# Redesigning a nanobody against a metallopeptidase domain protein

Our target is a polyvalent protein metallopeptidase domain-containing protein from Alphaproteobacteria.

Target sequence: MPATPDAQTLQGGVDVIPAAEAVVAATGADIRIFGDMAFYSPAHDFIQIPPQQAYFEPVNWYRTKLHELGHWTGHASRLNRDFSGRWGGEAYAREELVAELCSAFLCAELGVSPTVRHADYLGAWLDILKGDNRAIFQAASMASKAADFIMGRRLPHTEDLARGN

Starting nanobody, numbered sequentially: QVQLVETGGGLVQAGGSLRLSCAASGNISSIYVMGWFRQAPGKQRELVAAIYDDGSTKYADSVKGRFTISRDNTKGSVYLQMNSLKPEDTAVYYCAASALLPFRYEKIYWGRGTQVTVSS

In silico complex, binder last:
């Protein structure tokens, strides 16, 4: 689209958070600053995110990046999350919840302040809590593992403990 | 999803005025901020003005006092009144909107852009 943001001319962050940059760089994730949509591609194993200058609030660029990194951990070569419909028709919503909780855990740990416009967000959480409590606990467990993976933490007997989580 | 359509760009002499309009359509219920970005040749895209769902506004320092953003909540339209235009205001102006989707995923929608040219 000729009217889309020109990613080649929007290099450099407006608001840099060094702790977040160091953690993201250490993951080795293929992050492409391009386009007007943020996503993780499971098929091609890369993250696309618009330039920070395209965000109304620069801090939300980091929140979005960490959210997509949460998805990135689920690739078969890493944590290999099962995105099938075995959790009923909510597999998509569950994976989004994993990524969002992962981002929230990382933001808290890295000092990335939340910007919060939350009526619709709280409503979505309340709907999930009412519908499937097991899915919430599973997502939180998976998000904790995703955040640990992104942070590079090592745990004694991690595979054994992860199977018990 | 969300479509944004800009109108009102054009050629104007320095000191003149233009009013940009942006109509939003589609699933707009999750949009919490709308506004305008601009990009001049060889420069990075920059936020010009934003208006939030609570009515608060934000302006780039270079346009404060000259530009005014406003919103018609009944139509879902956003306007940028640009007064005292200068040649350095020459750029493509993009309407933009951000939605907070469930789970804090932020999605940004862009219009196609409208050219504003300020001649000396």
């Amino acid at each position: 689209m000729p009217a889309t943001p020109d990613a080649q001319t929007l290099q450099g962050g407006v608001d840099v958070i060094p702790a977040a940059e160091a953690v993201v760089a250490a993951t080795g994730a293929d992050i492409r600053i391009f386009g007007d949509m943020a996503f993780y591609s499971p098929a091609h194993d890369f993250i696309q995110i618009p330039p920070q200058q395209a965000y109304f609030e620069p801090v939300n660029w980091y929140r979005t990046k960490l959210h997509e990194l949460g998805h990135w951990t689920g690739h078969a070569s890493r944590l290999n999350r099962d995105f099938s419909g075995r959790w009923g028709g909510e597999a998509y919503a569950r994976e989004e919840l994993v990524a969002e909780l992962c981002s929230a855990f990382l933001c808290a740990e890295l000092g990335v302040s939340p910007t919060v416009r939350h009526a619709d967000y709280l409503g979505a959480w309340l709907d999930i809590l009412k519908g499937d409590n097991r899915a919430i606990f599973q997502a939180a467990s998976m998000a904790s593992k995703a955040a640990d993976f992104i942070m590079g933490r090592r745990l004694p007997h991690t595979e054994d403990l992860a199977r018990g989580n | 999803q969300v479509q944004l359509v800009e109108t009102g760009g054009g050629l104007v002499q320095a000191g003149g005025s233009l009013r940009l309009s942006c109509a939003a359509s589609g699933n707009i219920s999750s949009i919490y901020v709308m506004g305008w970005f601009r990009q001049a040749p060889g420069k990075q895209r920059e936020l010009v003005a934003a208006i939030y769902d609570d009515g608060s506004t934000k302006y780039a320092d270079s346009v404060k006092g000259r530009f005014t953003i406003s919103r018609d909540n009944t139509k879902g339209s956003v306007y940028l009144q640009m007064n005292s235009l200068k040649p350095e205001d020459t750029a493509v102006y993009y309407c933009a909107a951000s939605a907070l989707l469930p789970f804090r995923y932020e999605k940004i929608y862009w219009g196609r852009g409208t050219q504003v040219t300020v001649s000396s």

Every structure and binding effect we discuss is computed, not measured.

1. We begin with Y52L+Y105F. The binder's Y52, in CDR2, hydrogen-bonds to target E57, and its Y105, in CDR3, rests against target H67. Here's the takeaway: predicted binding deteriorates, so the starting design remains the parent sequence. The pose shifts, and neither new residue finds a lasting contact. Both mutations remove a hydroxyl, which may matter, but we cannot separate their effects.

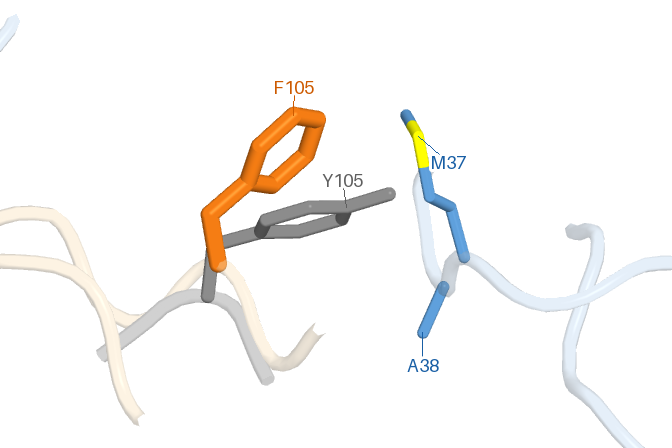
Y105F near target M37 and A38, with the old binder laid onto the new pose, the old side chain gray, the new one orange and target residues blue. Throughout, dashed lines are the polar contacts of just the one model drawn; the text follows the consensus of the predictions, so the two can differ.

2. Next comes Y32W+S98R. Y32, in CDR1, grazes target N60 and R117, while S98, in CDR3, sits against target F56. The variant is predicted to be affinity-preserving, and we keep the parent sequence. In a shifted pose, W32 meets target V116 and R98 lies against target Y55 and F56. Other contacts come and go, so gains and losses probably cancel.

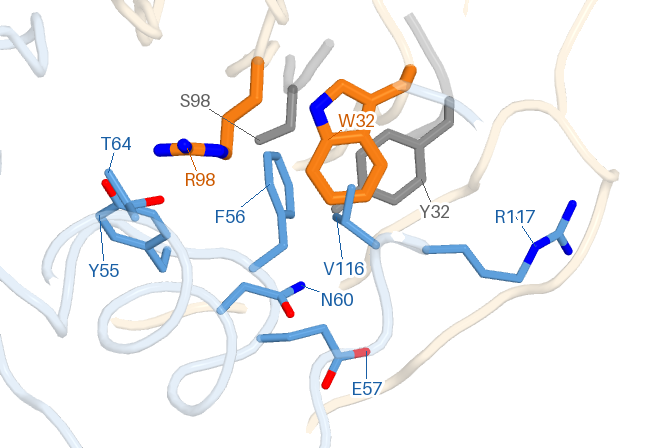
Y32W+S98R with target Y55, F56, N60, V116 and R117.

3. L101E+E106L changes CDR3. L101 has no stable partner, while E106 touches target Y55 and hydrogen-bonds to target N60. Against the parent sequence, modelled binding is judged better, and both mutations carry forward. E101 only brushes target Y121, L106 leans on target N60, and the binder's Y32 and Y105 gain hydrogen bonds. Leucine may help by sparing the cost of stripping water from a charge at the interface.

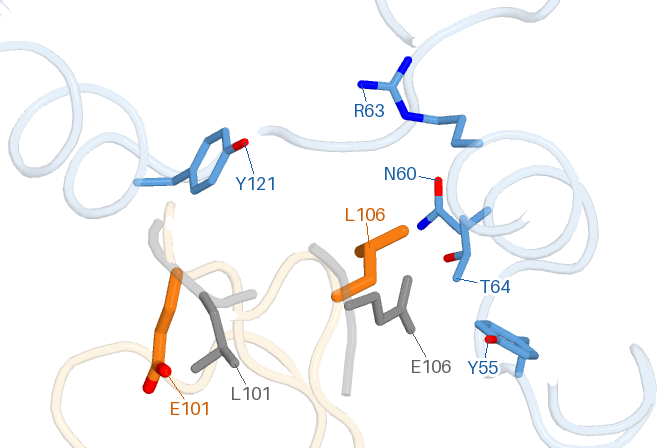
L101E+E106L with target Y55, N60, R63, T64 and Y121.

4. Now take I31L+Y32G+L106V. In CDR1, I31 makes no consistent contact, while Y32 hydrogen-bonds to target E57 and touches target H118. L106 sits on target N60. Computed binding deteriorates, and the parent sequence stands. The pose moves, L31 and G32 hold on to nothing, and V106 merely skims target D36 and T64. Valine may be too short, or glycine may loosen CDR1.

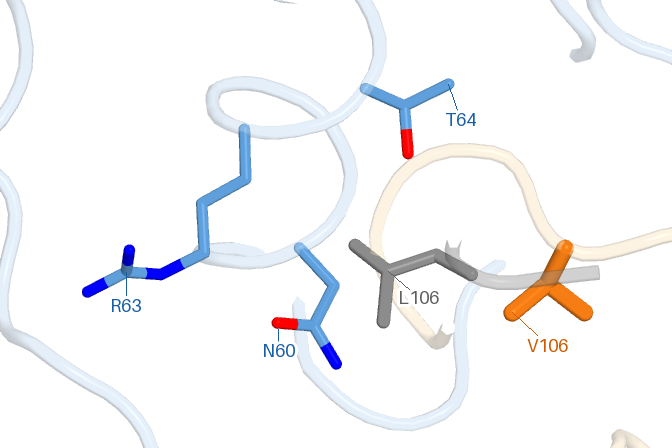
L106V with target N60, R63 and T64.

5. S98E+F103L+K107Y stays within CDR3. S98 touches target F56, F103 lies on the target's helical residues Y92, A93 and I128, and K107 grazes target M37. This variant is predicted to be affinity-enhancing and becomes the parent sequence. E98 adds a hydrogen bond to target N60. L103 keeps the ring's partners, adds target W87 and E96, and makes a backbone hydrogen bond to target Y92. Y107 still hardly reaches the target, so the new bonds and leucine's fit are the likelier causes.

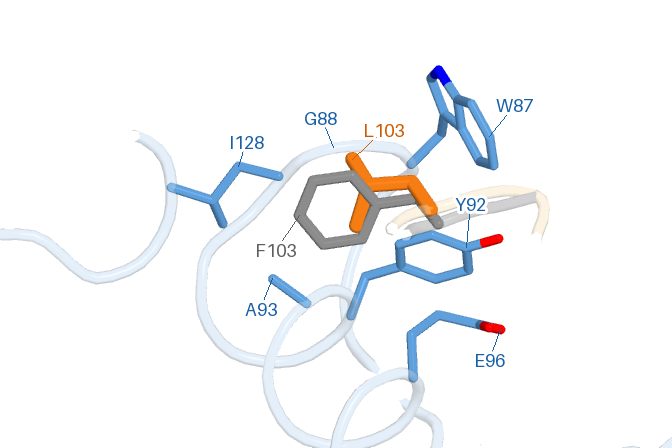
F103L with target W87, Y92, A93, E96 and I128.

6. Consider E98A+L106P. E98 touches target F56 and hydrogen-bonds to target N60, while L106 rests on target N60 and R63. Set against the parent sequence, predicted binding is worse, and we keep neither mutation. A98 still touches target F56 but cannot form the bond, and P106 meets target M37 instead. The binder's L103 also loses its backbone bond, suggesting that rigid proline reshapes the loop.

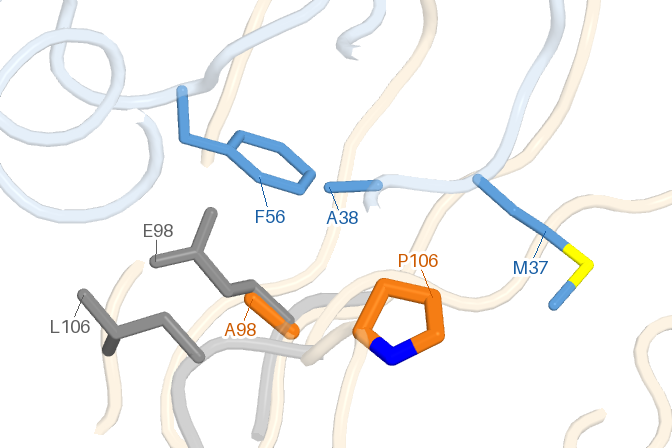
E98A+L106P near target M37, A38 and F56, with the old binder laid onto the new pose.

7. This round tests V33I+L103F. V33, in CDR1, contacts target F56, and L103 nestles among target W87, Y92, A93, E96 and I128. The takeaway is that modelled binding deteriorates, so the parent sequence stays. I33 keeps the same partner. F103 retains the backbone bond but lies against target G88, Y92 and W125, while the binder's P102 lets go of target Y121 and I128. The bulkier ring plausibly displaces its neighbor.

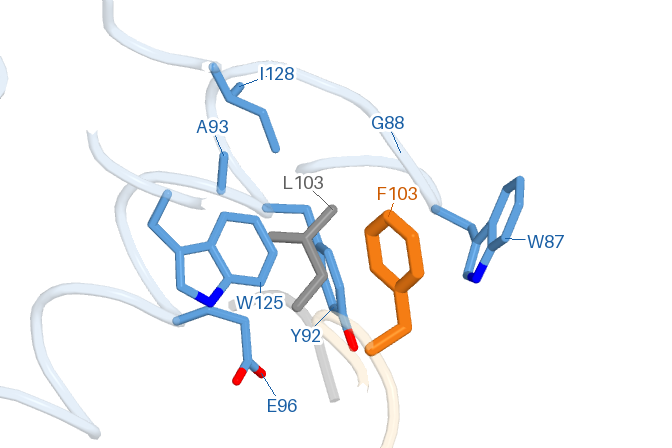
L103F with target W87, G88, Y92, W125 and I128.

8. We turn to G35Q+P102G+I108F. G35, in CDR1, lightly touches target F56. In CDR3, P102 lies along target Y121, A124, W125 and I128, and I108 meets target Y55. The prediction is strongly affinity-lowering, and the variant is dropped. No reliable pose emerges, so contacts cannot explain why. Glycine may sacrifice proline's packing and stiffness, or the larger side chains may crowd the interface.

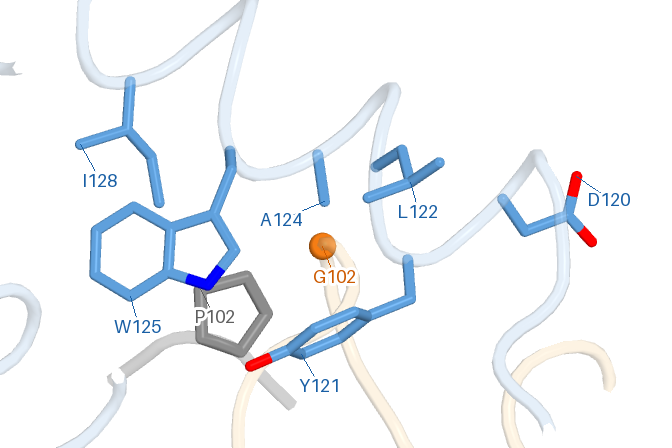
P102G near target Y121, A124, W125 and I128, with the variant laid onto the earlier pose.

9. Next is K58R+L103A. K58, in CDR2, touches target L10 and forms a salt bridge with target E57, while L103 occupies the patch around target Y92 and I128. Computed binding is judged worse than that of the parent sequence, which we retain. R58 trades those contacts for a hydrogen bond to the backbone of target F56, and A103 keeps only its backbone bond. Alanine is probably too small, though the missing salt bridge could contribute.

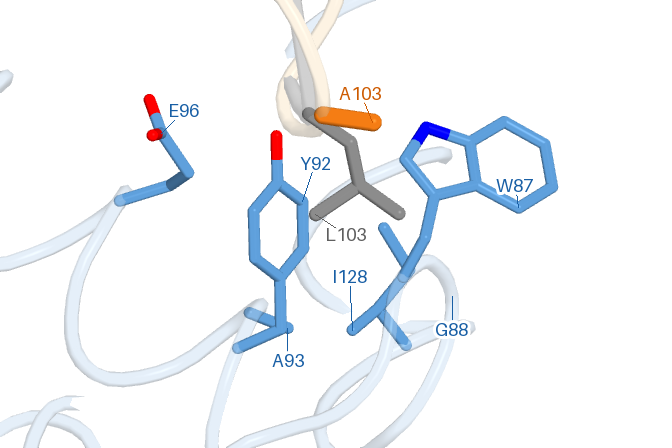
L103A with target W87, Y92, A93, E96 and I128.

10. Now for Y32F+L100V+L103R. Y32 hydrogen-bonds to target N60, L100 in CDR3 contacts target R117 and Y121, and L103 fills the patch around target Y92. Predicted binding deteriorates sharply, and nothing carries forward. F32 touches target R117, V100 keeps target Y121, and R103 retains only target W87. The binder also loses E98's hydrogen bond and part of P102's packing. Arginine's charge likely suits this mostly nonpolar patch poorly.

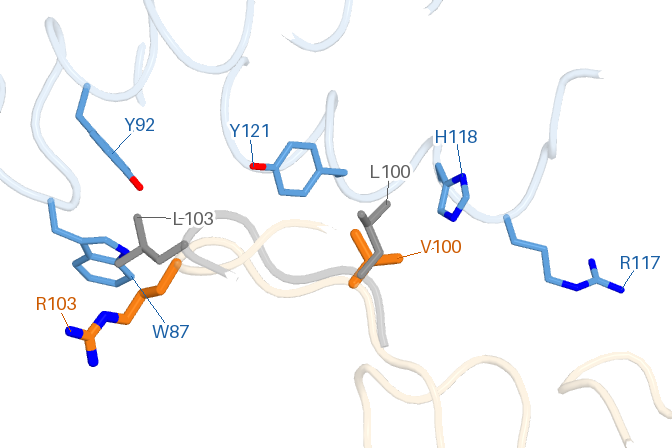
L100V+L103R near target W87, Y92, R117 and Y121, with the old binder laid onto the new pose.

11. A50W+A96W+Y105Q replaces alanines in CDR2 and CDR3 that both touch target F56. Y105 lies against target R63, T64, H67 and E100 and hydrogen-bonds to target S103. The variant is modelled as severely affinity-lowering, so the parent sequence stands. Without a trustworthy pose, we can only infer that the tryptophans leave no room for target F56, or that glutamine cannot replace tyrosine's broad ring.

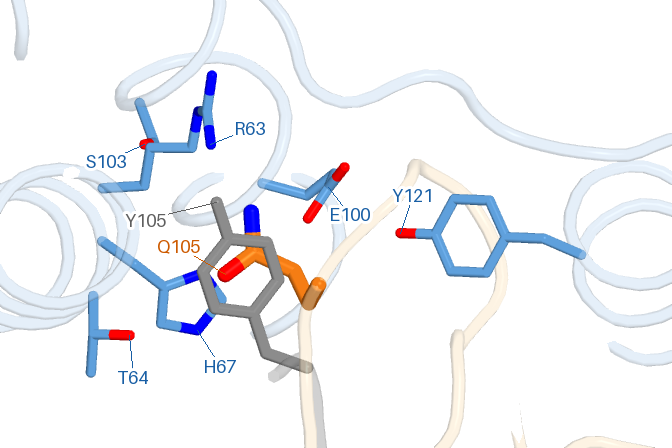
Y105Q near target R63, T64, H67, E100 and S103, with the variant laid onto the earlier pose.

12. Take Y32F+A97Y+I108F. Y32 hydrogen-bonds to target N60, A97 in CDR3 skims target F56, and I108 rests on target Y55. Compared with the parent sequence, expected binding is far worse, and we discard the variant. F32 only brushes target T115, while Y97 and F108 find no new partners. The binder loses E98's hydrogen bond and some P102 packing. Added bulk may distort CDR3, although round 10 shares both Y32F and these losses.

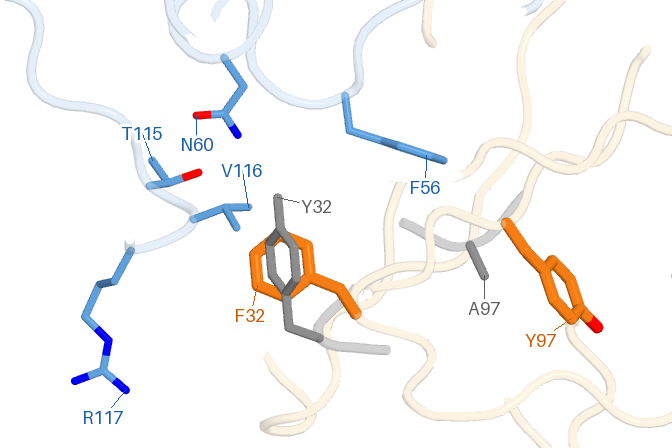
Y32F+A97Y with target F56, N60, T115, V116 and R117.

13. E98A+L106E revisits E98, on target F56 and N60, and L106, on target N60 and R63. Here, computed binding deteriorates, leaving the parent sequence unchanged. A98 gives up the hydrogen bond to target N60 and E106 makes one instead, while the binder's Y105 loses its bond to target S103. The replacement bond apparently does not repay these losses and leucine's packing.

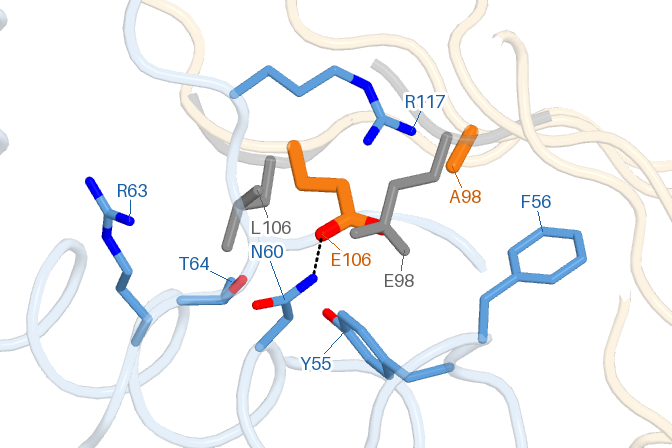
E98A+L106E with target Y55, F56, N60 and R63.

14. We move to Y32A+M34R+L100E. Y32 hydrogen-bonds to target N60, M34 in CDR1 grazes target F56, and L100 contacts target R117 and Y121. The prediction is affinity-enhancing, and this becomes the parent sequence. A32 has no lasting contact, R34 still grazes target F56, and the binder's E100 keeps only target Y121. These contacts do not explain the gain, but they suggest that Y32's hydrogen bond is dispensable.

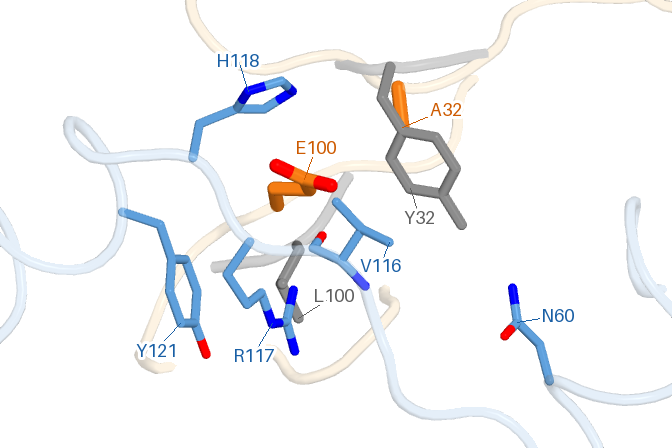
Y32A+L100E with target N60, V116, R117, H118 and Y121.

15. Consider E98Q+E101N+L106D. E98 touches target F56 and hydrogen-bonds to target N60, E101 brushes target Y121, and L106 leans on target N60 and R63. Modelled binding is judged far worse than that of the parent sequence, which we keep. Q98 loses the bond, N101 remains peripheral, and D106 lands near target E68. Repulsion between those negative charges probably compounds the lost bond.

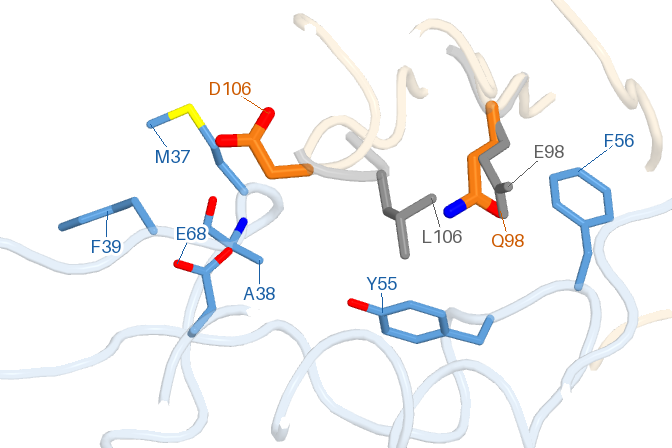
E98Q+L106D near target M37, Y55, F56 and E68, with the old binder laid onto the new pose.

The best design comes from round 14. It carries Y32A+M34R+S98E+L100E+L101E+F103L+E106L+K107Y, has a confidently modelled interface, and is predicted to bind far better than the start.

Final sequence: QVQLVETGGGLVQAGGSLRLSCAASGNISSIAVRGWFRQAPGKQRELVAAIYDDGSTKYADSVKGRFTISRDNTKGSVYLQMNSLKPEDTAVYYCAAEAEEPLRYLYIYWGRGTQVTVSS

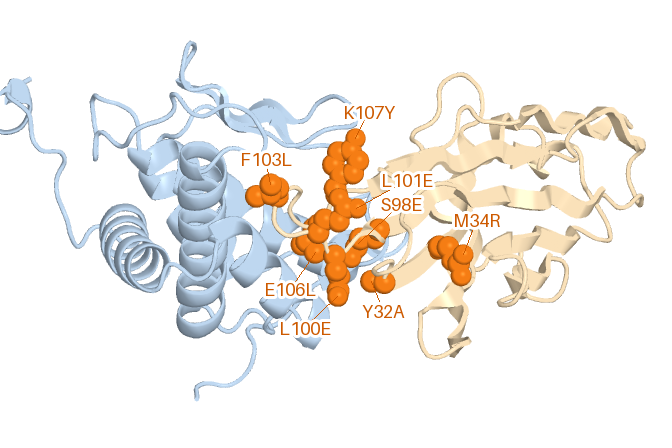
The final complex, with the target pale blue, the binder pale orange and side chains that differ from the start as orange spheres.

So what does this target want? Our mutations come in groups, so each preference is an inference. The predictions favor a nonpolar cradle for target F56, built from the binder's V33, F37, L47, A50 and A96, with the alanines kept small and I108 beside target Y55. Around it, they favor hydrogen bonds from binder Y52 to target E57 and from binder E98 to target N60.

Against the target's helices, they favor a CDR3 with proline at 102, leucine at 103, tyrosine at 105 and leucine at 106. They disfavor added bulk around target Y55 and F56, a tiny, aromatic or positively charged residue at binder position 103, and an acid, valine or proline at binder position 106.